# Nanobody replacements against a Lactobacillus HNH domain-containing protein

The target is an HNH domain-containing protein from Lactobacillus, possibly just one domain of it.

Target sequence: MTDDKNFYSHGEWTRVKNGRINYDKKTCQVCGRKYKETNKFNVDHIIMRKLLQEDQWYDKTNLWTLCTCCNGIKQSLEHIFNDNQLQTITKSQWIKLIRNNKNYCKAKCQH

Starting nanobody, numbered sequentially: QVQLQESGGGLVQPGGSLRLSCAASGLTSDIYMTSWYRQAPGKERELVATTFSFDDIIQYADSVKGRFTISRDNAKNTVSLQMNSLKPEDTAVYYCNLIAFSRSGGRSYWGQGTQVTVSS

Predicted complex (target, then binder):
Amino acid sequence: MTDDKNFYSHGEWTRVKNGRINYDKKTCQVCGRKYKETNKFNVDHIIMRKLLQEDQWYDKTNLWTLCTCCNGIKQSLEHIFNDNQLQTITKSQWIKLIRNNKNYCKAKCQH
Amino acid sequence: QVQLQESGGGLVQPGGSLRLSCAASGLTSDIYMTSWYRQAPGKERELVATTFSFDDIIQYADSVKGRFTISRDNAKNTVSLQMNSLKPEDTAVYYCNLIAFSRSGGRSYWGQGTQVTVSS
Repeated sequence: MTDDKNFYSHGEWTRVKNGRINYDKKTCQVCGRKYKETNKFNVDHIIMRKLLQEDQWYDKTNLWTLCTCCNGIKQSLEHIFNDNQLQTITKSQWIKLIRNNKNYCKAKCQH
Repeated sequence: QVQLQESGGGLVQPGGSLRLSCAASGLTSDIYMTSWYRQAPGKERELVATTFSFDDIIQYADSVKGRFTISRDNAKNTVSLQMNSLKPEDTAVYYCNLIAFSRSGGRSYWGQGTQVTVSS
């Protein structure tokens, strides 16, 4: 029941995701890109969901809207840190981490 | 090529102080995150202190706040942990960890550890 496939396809998550994208004004919170289409975004857990208790999964202070490129960079960077470190990394630190690694995504994020 | 070596451990009486150092050699990358961990016998390794190079935020385990201070000297490529008011429960092997980024991406580097023993 906590599998990522089940969680992210669940109706409650879909409502939260769409609400968060609109709250963030259809704008990537790292690079500032805007899109009309909601499928150009992911709503990301700043501290990844597997490290959280179930009652924290929808905490809006741990959610933010990322474009597909910035989301992919964050996912790749998450493999470099251990779980203890991942729980310490703040939103502002993630912005800097992702921006410093934007060169890998710059060609793909040119929309 | 990157090697981390901890030093400064030893035996100290309760209330004493030690300064741990972690020397990085072969490092040509930018350090993004610096951490100290400890592992006591029979226990899980725990995060003691961490700092991120992009801001002034330093995080300490609650058990060491006010007693331990992490610092970094970029000119000497060293990371230090000043440990004051030591208690027997601080007894552990202490490890330094660096997360560093180069053109080829980020890597995690670990030292081999230094023993700290706080005992009468």

Every structure and binding outcome here comes from prediction, and nothing was measured.

## Round 1: F52W+Q59L

In the binder's CDR2, Phe52 rests on target Gln93 and Leu97, while Gln59 touches target Thr88 and hydrogen-bonds to its backbone. The pair of replacements is predicted to be advantageous and gives the new working design.

Trp52 keeps the old contacts and also reaches target Phe81 and Ile89. Leu59 stays against target Thr88 without the hydrogen bond. The larger ring probably covers this hydrophobic patch better, though the round does not separate the two effects.

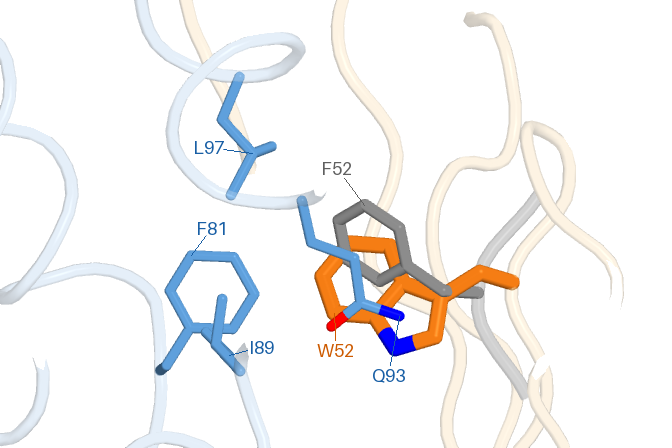
F52W, with the old side chain in gray, the new one in orange, and target Phe81, Ile89, Gln93 and Leu97 in blue. Only one of the repeated predictions is pictured each time, with dashes for its possible hydrogen bonds; only those that persist from model to model count as bonds in the text.

## Round 2: F54L+I99L

Binder Phe54 in CDR2 lies against target Gln93, Lys96 and Leu97, with a backbone hydrogen bond to the lysine. Ile99 in CDR3 touches target Ile80 and Phe81. By the model, the variant is far less likely to bind, and it is dropped.

It cannot be placed reliably on the target, so there are no contacts to explain the loss.

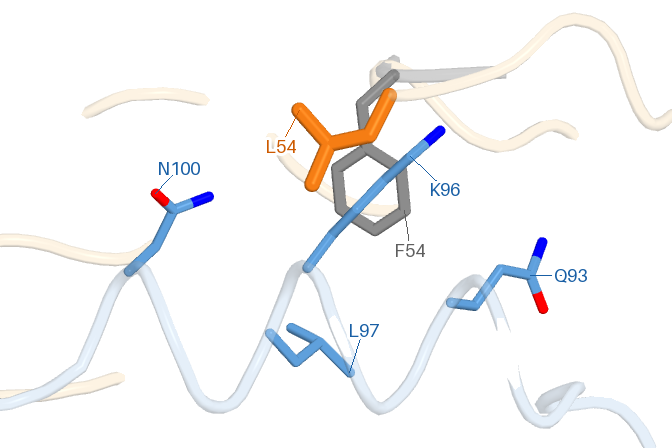
F54L beside target Gln93, Lys96, Leu97 and Asn100.

## Round 3: M33Q+F101M

Met33 in CDR1 meets target Phe81 and Gln85, and Phe101 in CDR3 sits among target Leu77, Ile80, Leu97 and Asn101. The variant scores below the working design.

Gln33 hydrogen-bonds to target Gln85 but leaves Phe81. Met101 keeps target Leu77 and Ile80, trading the other two for Tyr104. Either replacement may cost hydrophobic coverage.

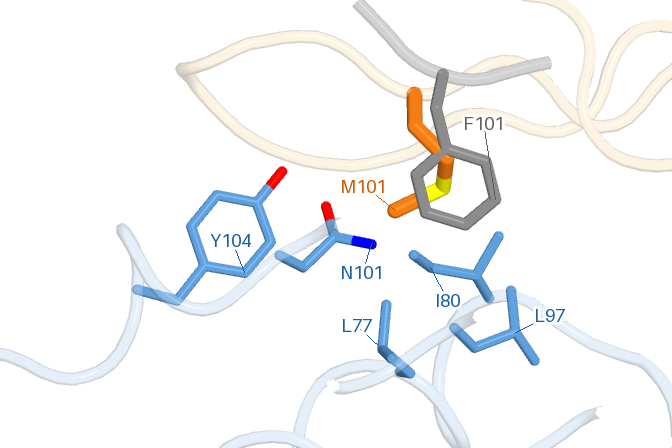
F101M among target Leu77, Ile80, Leu97, Asn101 and Tyr104.

## Round 4: F101Y

This adds a hydroxyl to binder Phe101, the ring touching target Leu77, Ile80, Leu97 and Asn101. It is expected to hurt badly.

Tyr101 retains only target Asn101. The mostly nonpolar site seems unable to accommodate the added polar group.

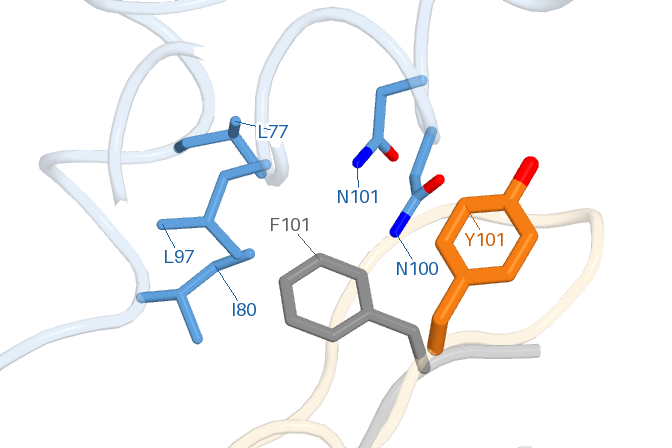
F101Y with target Leu77, Ile80, Leu97, Asn100 and Asn101.

## Round 5: S35T

Ser35 in CDR1 only grazes target Gln85. With threonine there, the nanobody is expected to be a stronger binder, and S35T joins the working design.

Thr35 hydrogen-bonds to target Gln85, and framework residues Tyr37 and Leu47 gain contact with target Asn84. The extra methyl may hold the hydroxyl in a suitable orientation.

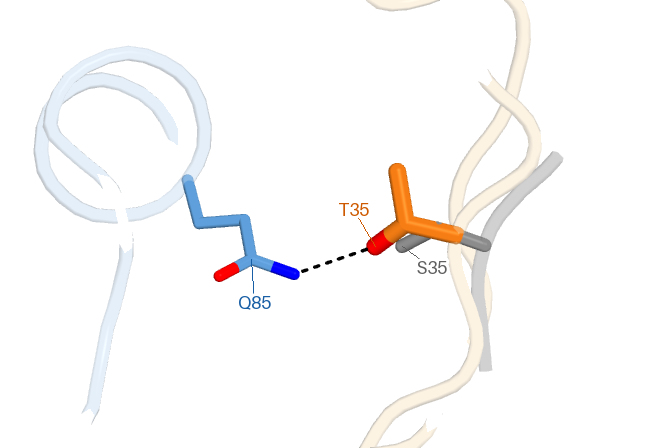
S35T next to target Gln85.

## Round 6: T35S+W52F

Two binder positions revert: Thr35, which bonds to target Gln85, and Trp52, which spans target Phe81, Ile89, Gln93 and Leu97. The result scores far below the working design, so both earlier replacements stay.

Ser35 hardly reaches target Gln85, Phe52 loses target Phe81 and Ile89, and the framework's packing against target Asn84 disappears. This supports the earlier readings without dividing the loss between the positions.

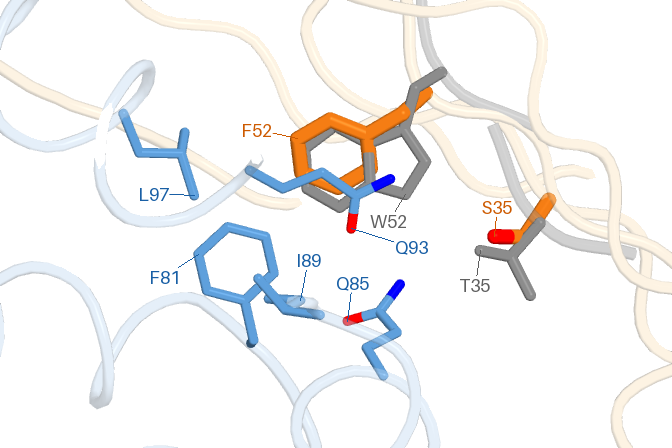
T35S+W52F with target Phe81, Gln85, Ile89, Gln93 and Leu97.

## Round 7: W52Y+F101D

Binder Trp52 covers the patch around target Phe81 and Ile89, and binder Phe101 the one around target Leu77 and Ile80. Replacing both is predicted to be severely damaging.

No dependable pose emerges. Placing charged aspartate among nonpolar side chains is a plausible cost, but the tyrosine may contribute too.

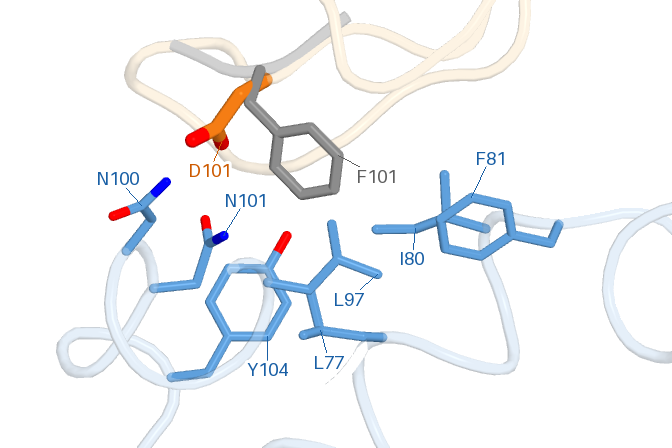
F101D laid onto the working design's pose, near target Leu77, Ile80, Phe81 and Leu97.

## Round 8: W52I

A branched aliphatic side chain replaces the binder ring that contacts target Phe81, Ile89, Gln93 and Leu97. A much weaker binder is expected.

Ile52 touches only target Gln93. New contacts elsewhere, including a salt bridge from binder Asp55 to target Lys96, do not compensate. Hydrophobicity alone appears insufficient without tryptophan's reach.

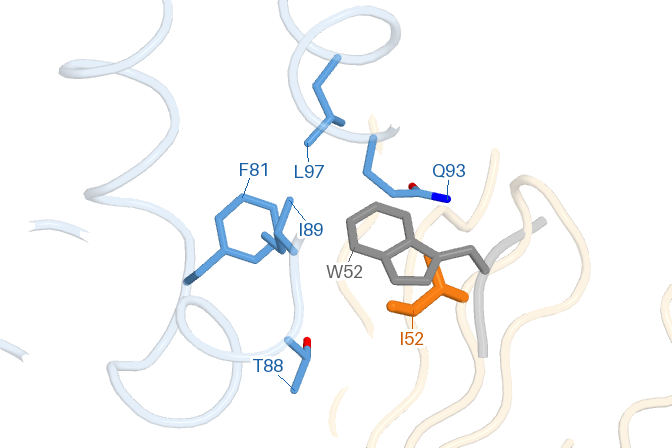
W52I beside target Phe81, Thr88, Ile89, Gln93 and Leu97.

## Round 9: F54L+G106D

Binder Phe54 leans on target Gln93, Lys96 and Leu97, and the backbone of Gly106 in CDR3 hydrogen-bonds to target Tyr104. The model rates this variant far less likely to bind.

The nanobody adopts a different pose, with no stable contact for Leu54 and a salt bridge from Asp106 to target Lys96. Both variants carrying F54L fare poorly, suggesting that the ring matters, but neither tests it alone.

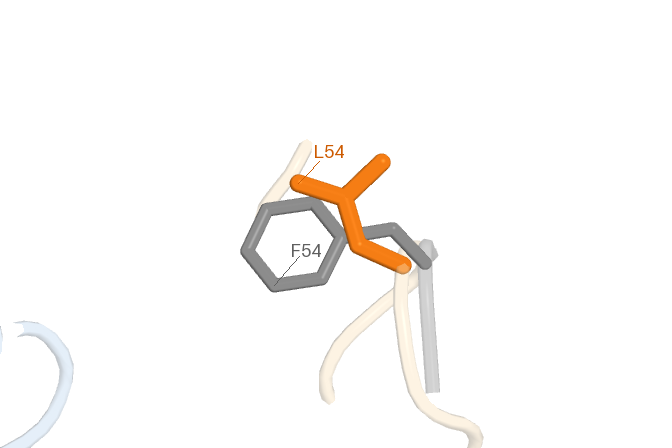
F54L with the old binder laid onto the new pose, where no target residue is near enough to draw.

## Round 10: I99V

Binder Ile99, here touching target Ile80, Phe81 and Gln85, is shortened by one carbon. The replacement is predicted to be tolerated, with no clear gain, and is not kept.

Val99 holds only target Phe81. Binder Gly106 loses its bond to target Tyr104, while binder Trp52 gains one to target Gln93. These shifts may offset each other.

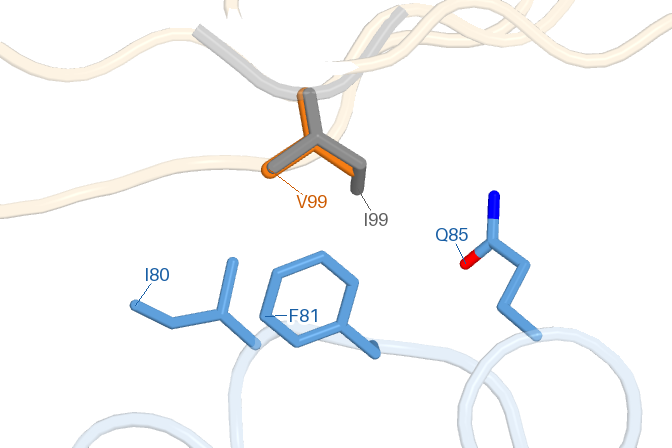
I99V with target Ile80, Phe81 and Gln85.

## Round 11: M33A

Alanine cuts back binder Met33, which lies against target Phe81 and Gln85. The variant scores far below the working design.

Ala33 makes no lasting target contact. Together with the glutamine in round 3, this suggests that a long nonpolar side chain is needed to reach target Phe81.

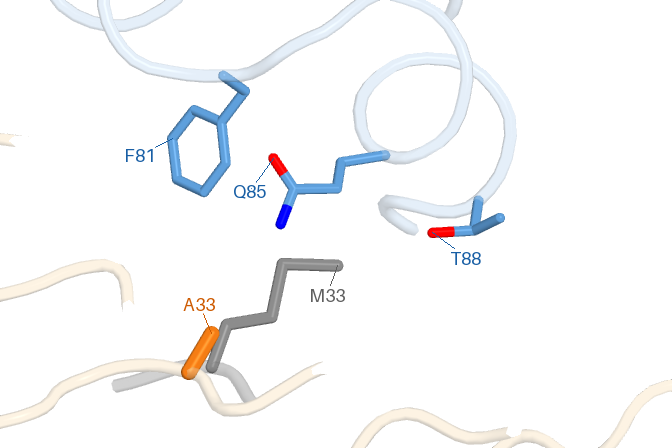
M33A near target Phe81, Gln85 and Thr88.

## Round 12: Y32L+I57L

Tyr32 in CDR1 touches target Leu97 and hydrogen-bonds to Asn100, while Ile57 in CDR2 brushes target Thr90 and Gln93. Together the replacements are expected to hurt.

Leu57 remains peripheral. Leu32 contacts target Phe81, Leu97 and Tyr104 but lacks the hydrogen bond. Binder Phe101 loses target Leu97 and Asn101, and binder Gly106 loses its backbone bond, so a disturbed CDR3 may be part of the cost.

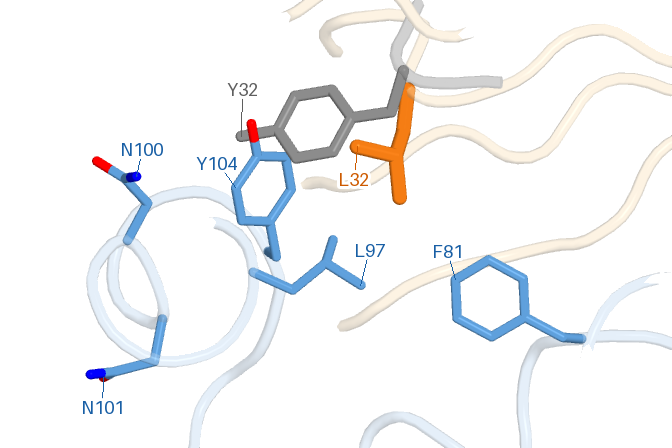
Y32L among target Phe81, Leu97, Asn100, Asn101 and Tyr104.

## Round 13: I58K+L59I

In CDR2, Ile58 has no persistent target contact and Leu59 rests on target Thr88. This variant is more likely to bind, by the model, and becomes the working design.

Lys58 likewise has no stable partner and Ile59 still meets target Thr88, so local contacts do not explain the gain. Elsewhere, binder Ile31 picks up target Lys96 and Asn100, and binder Tyr37 hydrogen-bonds to target Asn84, while binder Tyr32 and Phe101 shed some packing. The interface may have settled a little differently.

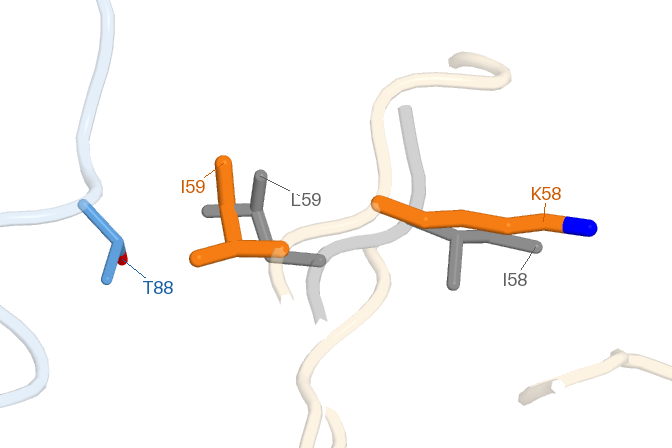
I58K+L59I with target Thr88.

## Round 14: T50N+S104N

Thr50 in CDR2 contacts target Thr88, and Ser104 in CDR3 contacts target Lys102. The variant scores about level with the working design and is not adopted.

Asn50 only skims target Thr88, while Asn104 adds a hydrogen bond to target Lys102. The effects may cancel, or both may be small.

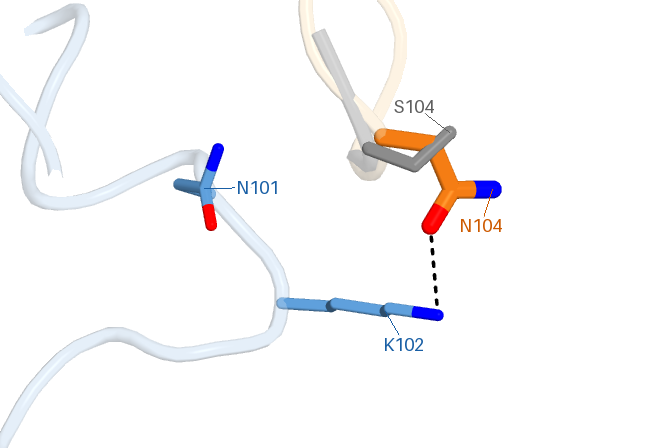
S104N beside target Asn101 and Lys102.

## Round 15: W52Q

Glutamine replaces binder Trp52, which covers target Phe81, Ile89, Gln93 and Leu97 and also hydrogen-bonds to Gln93. The replacement is predicted to be highly damaging.

Gln52 hydrogen-bonds to target Thr88 and Gln93 but abandons the hydrophobic residues, and binder Ile31 loses its contacts. Polar bonds apparently cannot substitute for the broad ring.

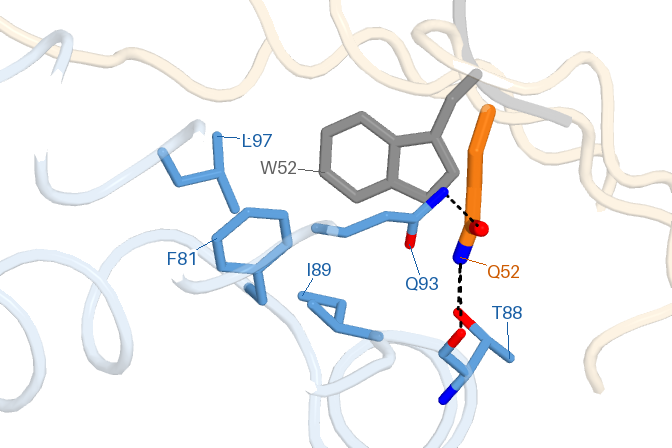
W52Q with target Phe81, Thr88, Ile89, Gln93 and Leu97.

## Round 16: S102T

Ser102 in CDR3 hydrogen-bonds through its backbone to target Asn100. Threonine is expected neither to help nor to hurt, and serine stays.

Thr102 makes the same bond, which probably depends little on the side chain.

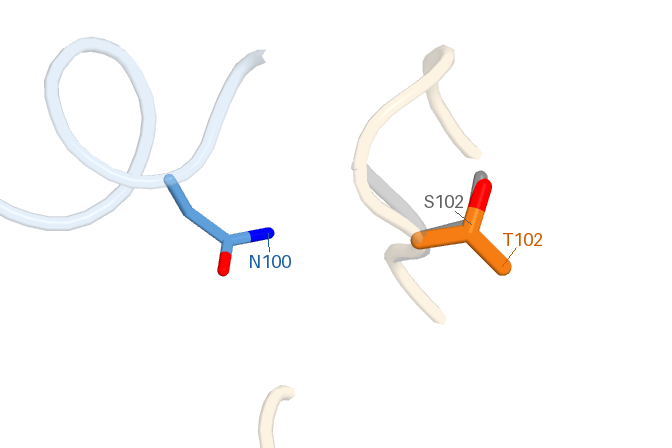
S102T next to target Asn100.

## S35T+F52W+I58K+Q59I

The best design overall is the one from round 13. It scores far above the starting nanobody, and its interface is predicted with confidence.

Final sequence: QVQLQESGGGLVQPGGSLRLSCAASGLTSDIYMTTWYRQAPGKERELVATTWSFDDIKIYADSVKGRFTISRDNAKNTVSLQMNSLKPEDTAVYYCNLIAFSRSGGRSYWGQGTQVTVSS

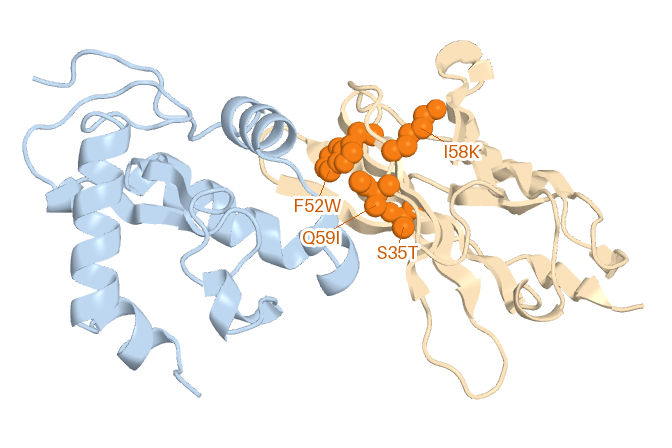
The final complex, with the target in pale blue, the binder in pale orange and side chains that differ from the start as orange spheres.

## What the predictions favor

The predictions favor large nonpolar side chains over the target surface formed by Ile80, Phe81, Ile89 and Leu97. The clearest cases are binder Trp52 for its broad ring, Met33 for its length and Phe101 for a ring with no hydroxyl. Binder Phe54, against target Gln93 and Lys96, is probably worth keeping, though it was only replaced in pairs.

Alongside this core, the model favors hydrogen bonds from binder Thr35 to target Gln85 and from binder Tyr37 to target Asn82 and Asn84. In the binder, Lys58 and Ile59 are favored as a pair, while Val99, Thr102 and the combination of Asn50 and Asn104 are tolerated.

The changes to avoid, by these predictions, are shrinking binder positions 33 or 52, adding polarity at 52 or 101, and trading hydrophobic coverage for extra hydrogen bonds or salt bridges.